# Reading a nanobody interface on a YafQ family toxin

The surface this nanobody covers consists of a short strand near the target's N-terminus and two helical stretches. The strand offers backbone hydrogen-bonding groups, the first helix is rich in lysine, and the second mixes aromatic and acidic side chains. The target is a YafQ family toxin from a type II toxin-antitoxin system of an unclassified Bifidobacterium.

Target sequence: MYELSFSKEFLRDAKKLKKKHYDMGKLYEVFHVLERGDAETLRRKYRDHQLKGDLKAYRELHVEADWLLIYRVEENILLITLMRTGSHDQLLR

Starting nanobody (VHH): QVQLVESGGALVQPGGSLRLSCAASGFTLRDSLVRWYRQAPGKEREWVAGMLMIANPTSYEDSVKGRFTISRDDARNTVYLQMNSLKPEDTAVYYCNVVGDRNYWGQGTQVTVSS

Structure prediction before any mutation:
Amino acid sequence: MYELSFSKEFLRDAKKLKKKHYDMGKLYEVFHVLERGDAETLRRKYRDHQLKGDLKAYRELHVEADWLLIYRVEENILLITLMRTGSHDQLLR
Amino acid sequence: QVQLVESGGALVQPGGSLRLSCAASGFTLRDSLVRWYRQAPGKEREWVAGMLMIANPTSYEDSVKGRFTISRDDARNTVYLQMNSLKPEDTAVYYCNVVGDRNYWGQGTQVTVSS
């Protein structure tokens, strides 16, 4: 079981998505999968993968097709920090 | 300093109802994920229910679905757990947990369901 933490950037992103009427229940479903460490569901349903290059400390999954969640895992303390969420355009800037 | 205070635990007969409260100070619950956990004697702490406060979606453990309802009062910075149709197996210390910049835990409130 992993503990979750929200970065300030994630909170700001999530509030924007709520204002745009995204289905935030889908995001909440992902939290359950992350906390239990269900790697099969992350890979199969959410296309979870490690980011490359300078961002390889982070992972990315798709809540749905153009809805990304970027997060970091600290395995030694079983902590997942949610870093950013939103569309490709919003996160690429 | 963040504090979470649970209240409302009591002794109740099977089939009865209770409402638990989790009041927060030093932190605004609107930017968090609030969860209820419970721990019976000799058992591990288990998740019961949660609400993503940013946007209201809720989730429940299967054994409490339809009996327990989580709700919020943002003006009082408080989350509630309405527990109906209580059973002896619901007997536990109930803990409030808040996910924000860190994980915060309350001290717990005792619920006892016994005839």

All structures and binding outcomes here come from computational prediction, and none has been measured. Residues are numbered sequentially along each chain, without an antibody numbering scheme.

At the start, the binder's CDR3 runs along the target's strand at Glu3 to Phe6. CDR2 lies across both helices, around the target's Lys15 and Tyr28, while CDR1 reaches Phe6, Leu11, Lys15, Tyr28 and Glu35. Each round mutates the template, meaning the best binder so far, and is compared with it.

## Round 1: Asp31Thr + Gly50Val

What is the verdict on Asp31Thr + Gly50Val: a help, a hindrance, or neither for binding?

Result: A major hindrance, by prediction. No reliable pose emerges. In the template, CDR1's Asp31 forms a salt bridge with the target's Lys15, and the backbone of CDR2's Gly50 hydrogen-bonds to the target's Tyr28. Threonine removes the charge and valine adds bulk, so either could be responsible.

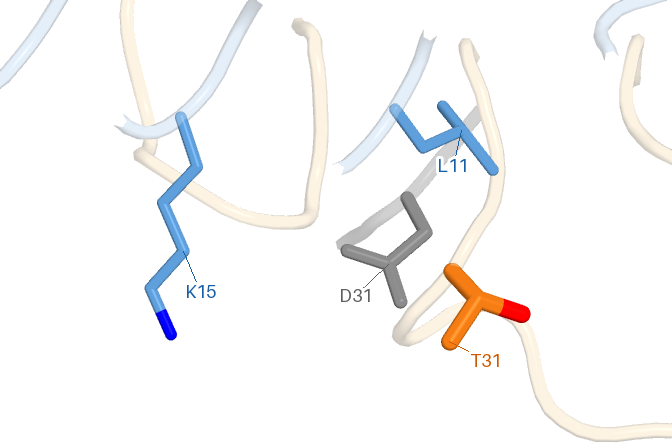
Asp31Thr beside Leu11 and Lys15, with the old side chain gray, the new one orange and the target's residues blue. Here and below, any dashes link polar atoms that lie close in one sampled model; a bond that most other predictions lack is treated as absent in the text.

## Round 2: Leu52Met

Does Leu52Met rate as positive, negative, or null for affinity?

Result: Negative, the prediction suggests. Leu52 in CDR2 sits against the target's aromatic cluster of Phe6, Tyr28 and Phe31. Methionine loses Phe6, and new backbone hydrogen bonds nearby do not compensate. A slender, flexible chain may fill this space less well.

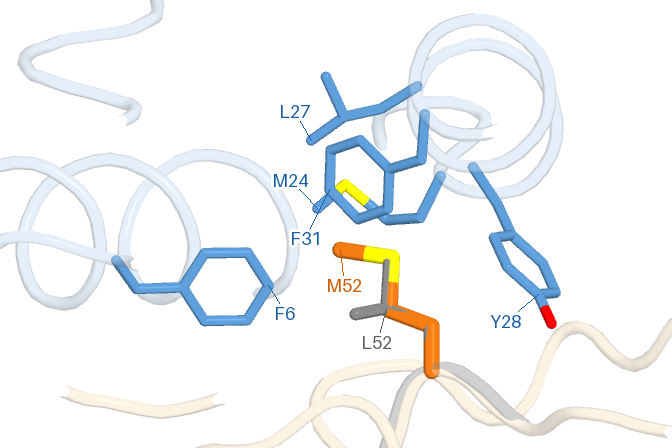
Leu52Met among the target's Phe6, Tyr28 and Phe31.

## Round 3: Leu52Pro + Ser59Tyr

Could Leu52Pro + Ser59Tyr cost the binder some of its grip?

Result: Yes, the predicted grip loosens greatly, and the binder cannot be placed with confidence. Proline may withdraw from the aromatic cluster and distort CDR2. Tyrosine may be too large where Ser59 hydrogen-bonds to the target's His32. Their effects cannot be separated here.

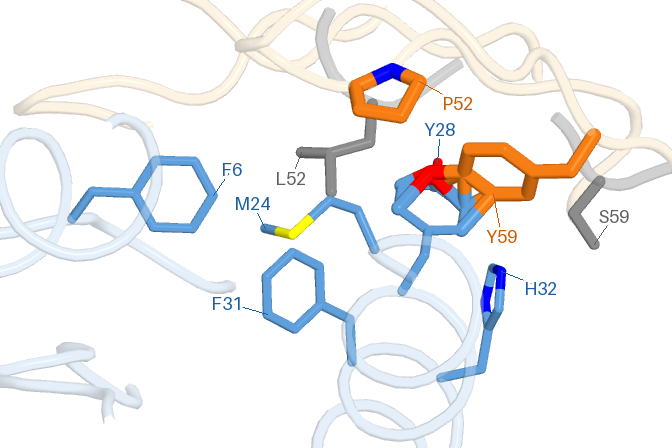
Leu52Pro and Ser59Tyr with the target's Phe6, Tyr28, Phe31 and His32.

## Round 4: Arg102Asn

For binding, is Arg102Asn an improvement or a regression over the template?

Result: A predicted regression. Both side chains at this CDR3 position only graze the target's Ser5. Elsewhere, the binder's Ser59 loses its hydrogen bond to the target's His32 while other contacts form. Nothing at the mutated site explains the decline.

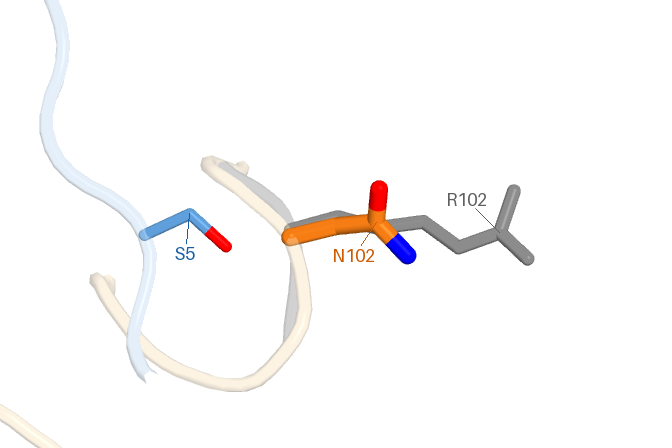
Arg102Asn near the target's Ser5.

## Round 5: Pro57Ile + Val99Pro

Is Pro57Ile + Val99Pro a help, a hindrance, or neither?

Result: A severe predicted hindrance, with no dependable pose. Pro57 in CDR2 normally rests on the target's Met24, Gly25 and Tyr28, and Val99 in CDR3 on its Leu4 and Phe6. Proline at 99 could disturb the adjacent backbone pairing with the target's strand, but both sites change at once.

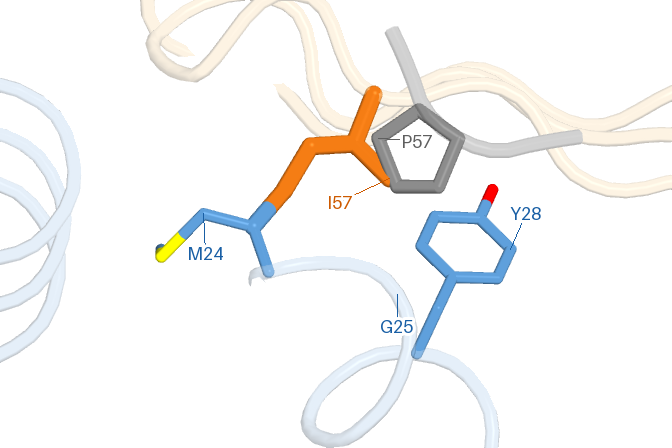
Pro57Ile beside the target's Met24, Gly25 and Tyr28.

## Round 6: Pro57Met

How does Pro57Met rate for affinity: positive, negative, or null?

Result: Negative, as modelled. Methionine touches the same target residues as proline, yet the binder's hydrogen bonds from Ser59 to His32 and from Asp101 to Ser5 disappear. Proline's rigid ring may help hold CDR2 in shape.

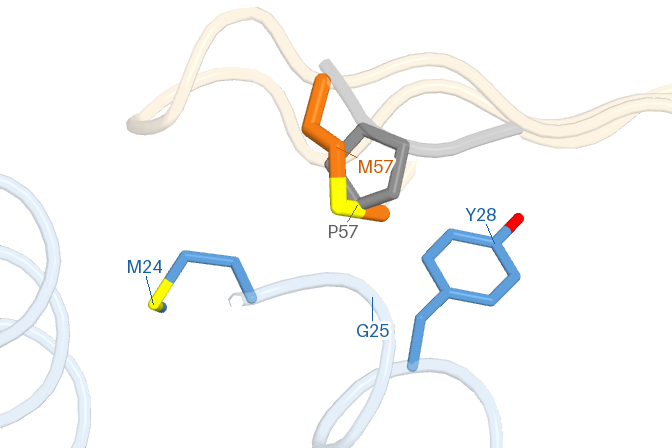
Pro57Met against the target's Met24, Gly25 and Tyr28.

## Round 7: Thr58Ile + Val99Leu

Might Thr58Ile + Val99Leu loosen the binder's hold?

Result: Yes, the computed hold is much weaker. Position 58 still only brushes the target's Tyr28, and Leu99 keeps valine's partners, Leu4 and Phe6. However, the binder's Leu52 loses its packing against Tyr28 and Phe31, and Ser59 its bond to His32. One or both mutations may shift how the binder sits.

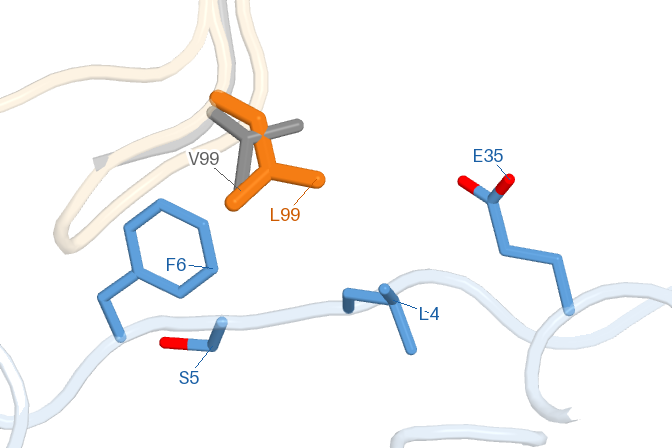
Val99Leu with the target's Leu4, Ser5, Phe6 and Glu35.

## Round 8: Ile54Gln

Does Ile54Gln bind better or worse than the template?

Result: Worse, the model predicts. Ile54 in CDR2 lies against the target's Leu11, Ala14 and Lys15, whereas glutamine merely skims Lys15 and Lys18. The binder's Leu52 also loses packing. Despite its lysines, this patch seems to suit a hydrophobic partner, perhaps because lysine's stem is itself nonpolar.

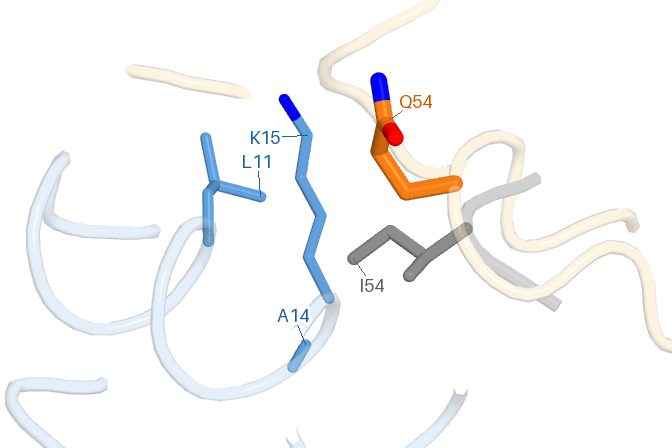
Ile54Gln facing the target's Leu11, Ala14 and Lys15.

## Round 9: Arg30Ser

What is the verdict on Arg30Ser: help, hindrance, or neither?

Result: A help, by prediction, and it enters the template. Neither residue at this CDR1 position makes lasting contact with the target, so contacts offer no explanation. Removing a positive charge from a loop that faces a lysine-rich helix is one possible reason.

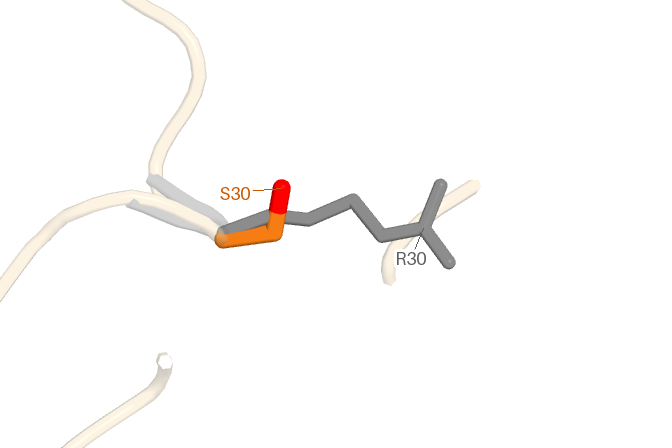
Arg30Ser, with no target residue near enough to be drawn.

## Round 10: Ser59Ala

Is Ser59Ala positive, negative, or null for affinity?

Result: Negative, in the prediction. Alanine still touches the target's Tyr28 but lacks the hydroxyl that bonds to His32. Its lone methyl group probably offers too little packing in exchange.

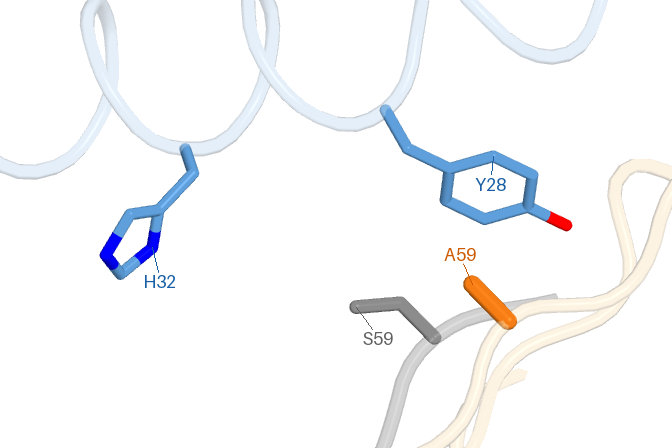
Ser59Ala beside the target's Tyr28 and His32.

## Round 11: Asp31Arg

Could Asp31Arg cost the binder some grip?

Result: Yes, the predicted grip loosens sharply. The salt bridge to the target's Lys15 is gone, and arginine makes only glancing contact with Lys8 and Leu11. The binder's Leu52 and Ile54 lose packing too. Repulsion from the nearby lysines is a likely cause.

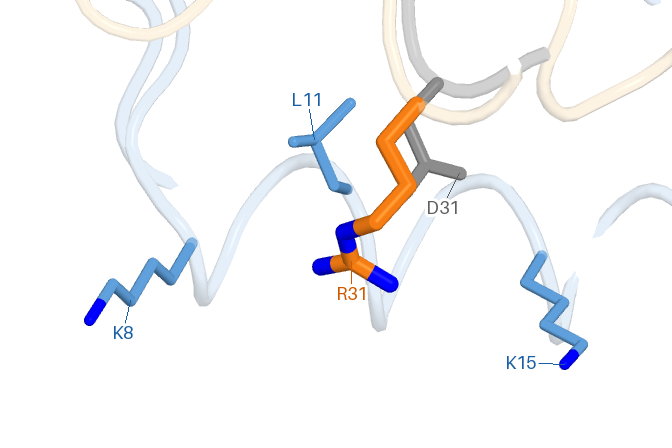
Asp31Arg near the target's Lys8, Leu11 and Lys15.

## Round 12: Ser32Gln + Asn103Ala

Is Ser32Gln + Asn103Ala an improvement or a regression?

Result: A large predicted regression. In CDR3, Asn103 touches the target's Glu3 and hydrogen-bonds to the Leu4 backbone, a bond alanine's side chain cannot make. In CDR1, Gln32 loses serine's faint contact with the target's Phe6. The missing hydrogen bond is a plausible cause, though it is not isolated.

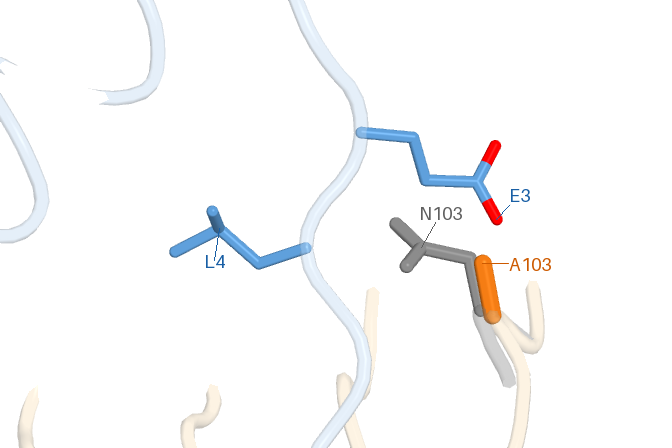
Asn103Ala beside the target's Glu3 and Leu4.

## Round 13: Asp101Thr

Does Asp101Thr help binding, hinder it, or do neither?

Result: It is predicted to help, and the template adopts it. Asp101 in CDR3 makes a backbone hydrogen bond to the target's Ser5, while threonine instead leans on Lys8. The binder's Gly100 now bonds to Ser5, and Asn103 gains a hydrogen bond to Glu3. The loop appears to settle better along the strand.

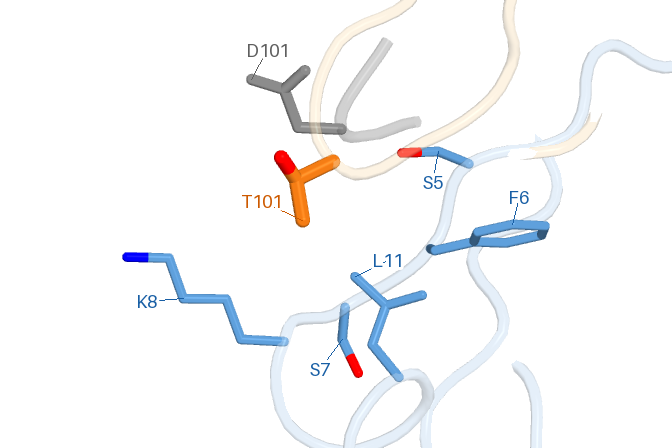
Asp101Thr alongside the target's Ser5, Phe6, Ser7 and Lys8.

## Round 14: Leu52Phe + Ser59Leu

How does Leu52Phe + Ser59Leu rate: positive, negative, or null?

Result: Positive for predicted affinity, and both mutations are carried forward. In the template, Leu52 contacts the target's Tyr28 and Phe31; phenylalanine also reaches Phe6 and Phe10. Leu59 trades serine's hydrogen bond for packing across the target's Tyr28, Glu29 and His32. Fuller hydrophobic contact probably explains the gain, but the credit belongs to the pair.

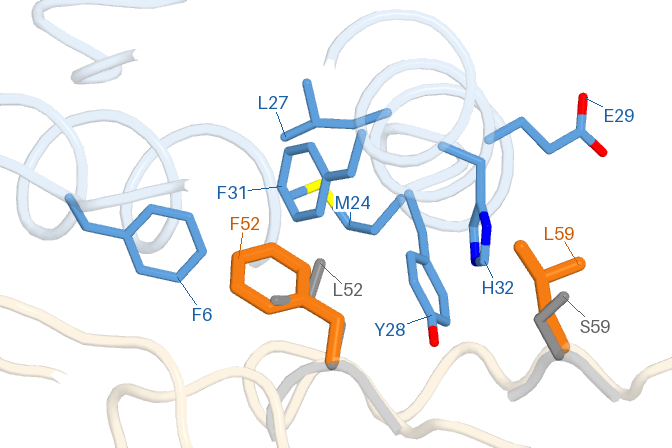
Leu52Phe and Ser59Leu with the target's Phe6, Tyr28, Glu29, Phe31 and His32.

## Round 15: Phe52Asn + Val99Pro

Might Phe52Asn + Val99Pro weaken the binder's hold?

Result: Yes, drastically, according to the model, which finds no trustworthy pose. Asparagine would put a small polar group into the target's aromatic cluster, and proline would constrain CDR3 beside the strand. As in round 5, Val99Pro has a companion, so the blame remains uncertain.

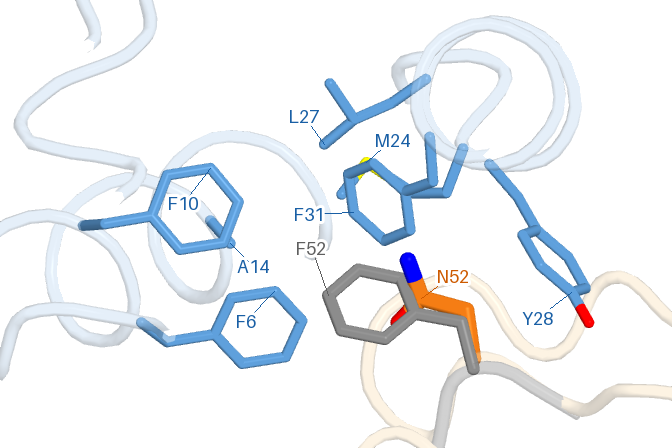
Phe52Asn laid onto the template's pose, amid the target's Phe6, Phe10, Tyr28 and Phe31.

## Round 16: Ala55Met

Is Ala55Met an improvement or a regression over the template?

Result: A regression in computed binding. Methionine keeps this CDR2 position's contacts with the target's Lys18 and Met24 and adds His21, but the binder's Ile54 loses Lys15. The longer chain may nudge its neighbour out of place, so extra contact need not mean a better fit.

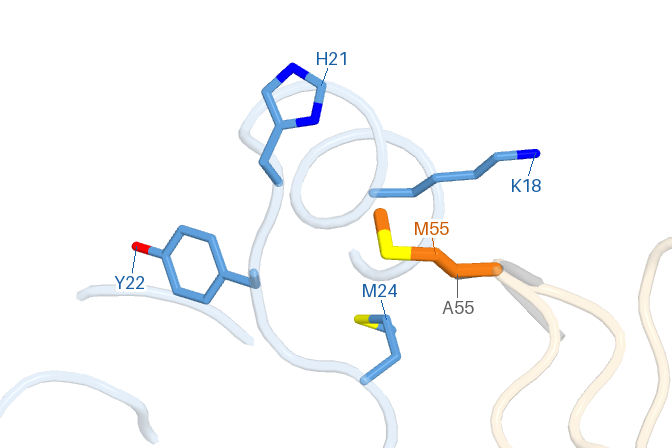
Ala55Met near the target's Lys18, His21 and Met24.

## Round 17: Phe52Pro

What is the verdict on Phe52Pro: help, hindrance, or neither?

Result: A major predicted hindrance. Proline retains only Tyr28 from the target's aromatic cluster. The binder's Met53 picks up Phe6, but Gly50 loses its hydrogen bond to Tyr28. This single mutation shows that position 52 matters in itself, probably through both side-chain bulk and backbone shape.

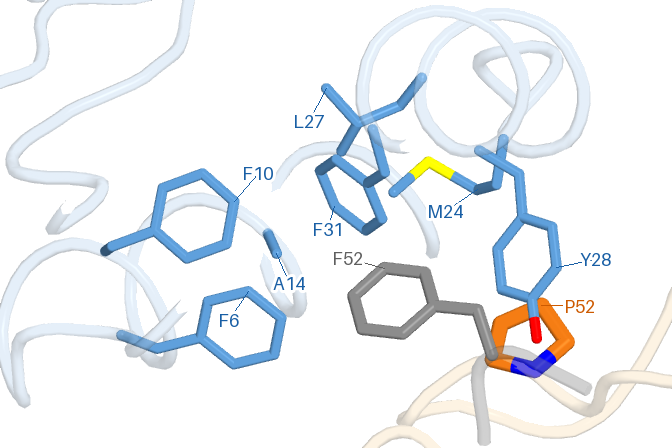
Phe52Pro among the target's Phe6, Phe10, Tyr28 and Phe31.

## Round 18: Ala55His + Thr101Val

Is Ala55His + Thr101Val positive, negative, or null for affinity?

Result: Negative, the prediction indicates. Histidine meets the same target residues as alanine, Lys18 and Met24. Thr101 only lightly touches the target in this template, and valine makes a backbone hydrogen bond to Ser5. These contacts do not explain the loss, although bulk at 55 would fit round 16.

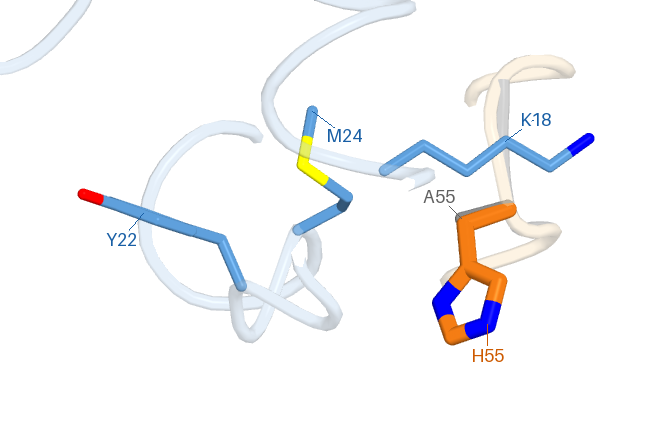
Ala55His beside the target's Lys18, Tyr22 and Met24.

## Round 19: Gly50Glu + Asn103Ala

Could Gly50Glu + Asn103Ala cost the binder some grip?

Result: Yes, the modelled grip is far looser. Glu50 hydrogen-bonds to the target's Tyr28 and His32, but the binder's Leu33, Trp47 and Phe52 lose packing on Tyr28, His32 and Phe10, respectively. Ala103 gives up the hydrogen bonds to the target's Glu3 and Leu4. Crowding at 50 and a released CDR3 may both contribute.

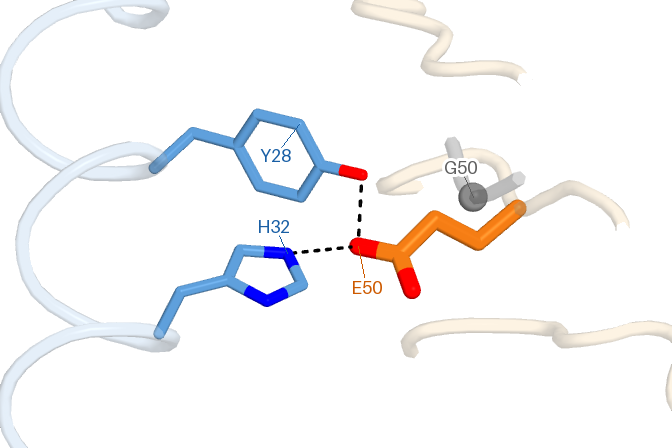
Gly50Glu next to the target's Tyr28 and His32.

## The best design

The best design is the template from round 14, carrying Arg30Ser + Leu52Phe + Ser59Leu + Asp101Thr. It is predicted to bind far better than the starting nanobody, with a confidently modelled interface.

Final sequence: QVQLVESGGALVQPGGSLRLSCAASGFTLSDSLVRWYRQAPGKEREWVAGMFMIANPTLYEDSVKGRFTISRDDARNTVYLQMNSLKPEDTAVYYCNVVGTRNYWGQGTQVTVSS

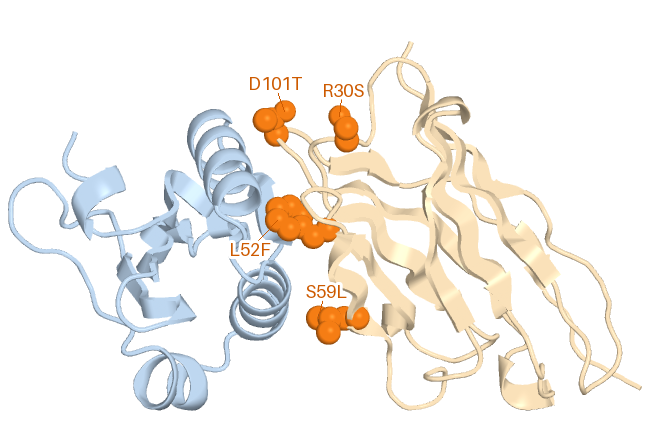
The whole final complex, with the target pale blue, the binder pale orange and the side chains that differ from the start as orange spheres.

## What this target wants from a binder

The predictions favor a large hydrophobic side chain at binder position 52, facing the target's Phe6, Phe10, Tyr28 and Phe31. Phenylalanine there, paired with leucine at 59, does best among the variants tried. Elsewhere in CDR2, they favor hydrophobic Ile54, small Ala55 and rigid Pro57. On the lysine-rich side, they prefer acidic Asp31 opposite the target's Lys15, and serine over arginine at 30.

Along the target's strand, the favored CDR3 has Val99 for packing, Gly100 for backbone pairing, threonine at 101, arginine at 102 and Asn103 for hydrogen bonds. The case for Val99 and Asn103, like that for Gly50, rests on contacts and paired mutations alone. The binder's Leu33 and Trp47 add packing, and Arg35 forms a salt bridge with the target's Glu35, but these three remain untested.

The predictions argue against positive charge at 31, proline or methionine at 52, glutamine at 54, alanine at 59 and extra bulk at 55. More tentatively, they disfavor a side chain at 50, proline at 99 and the loss of the amide at 103.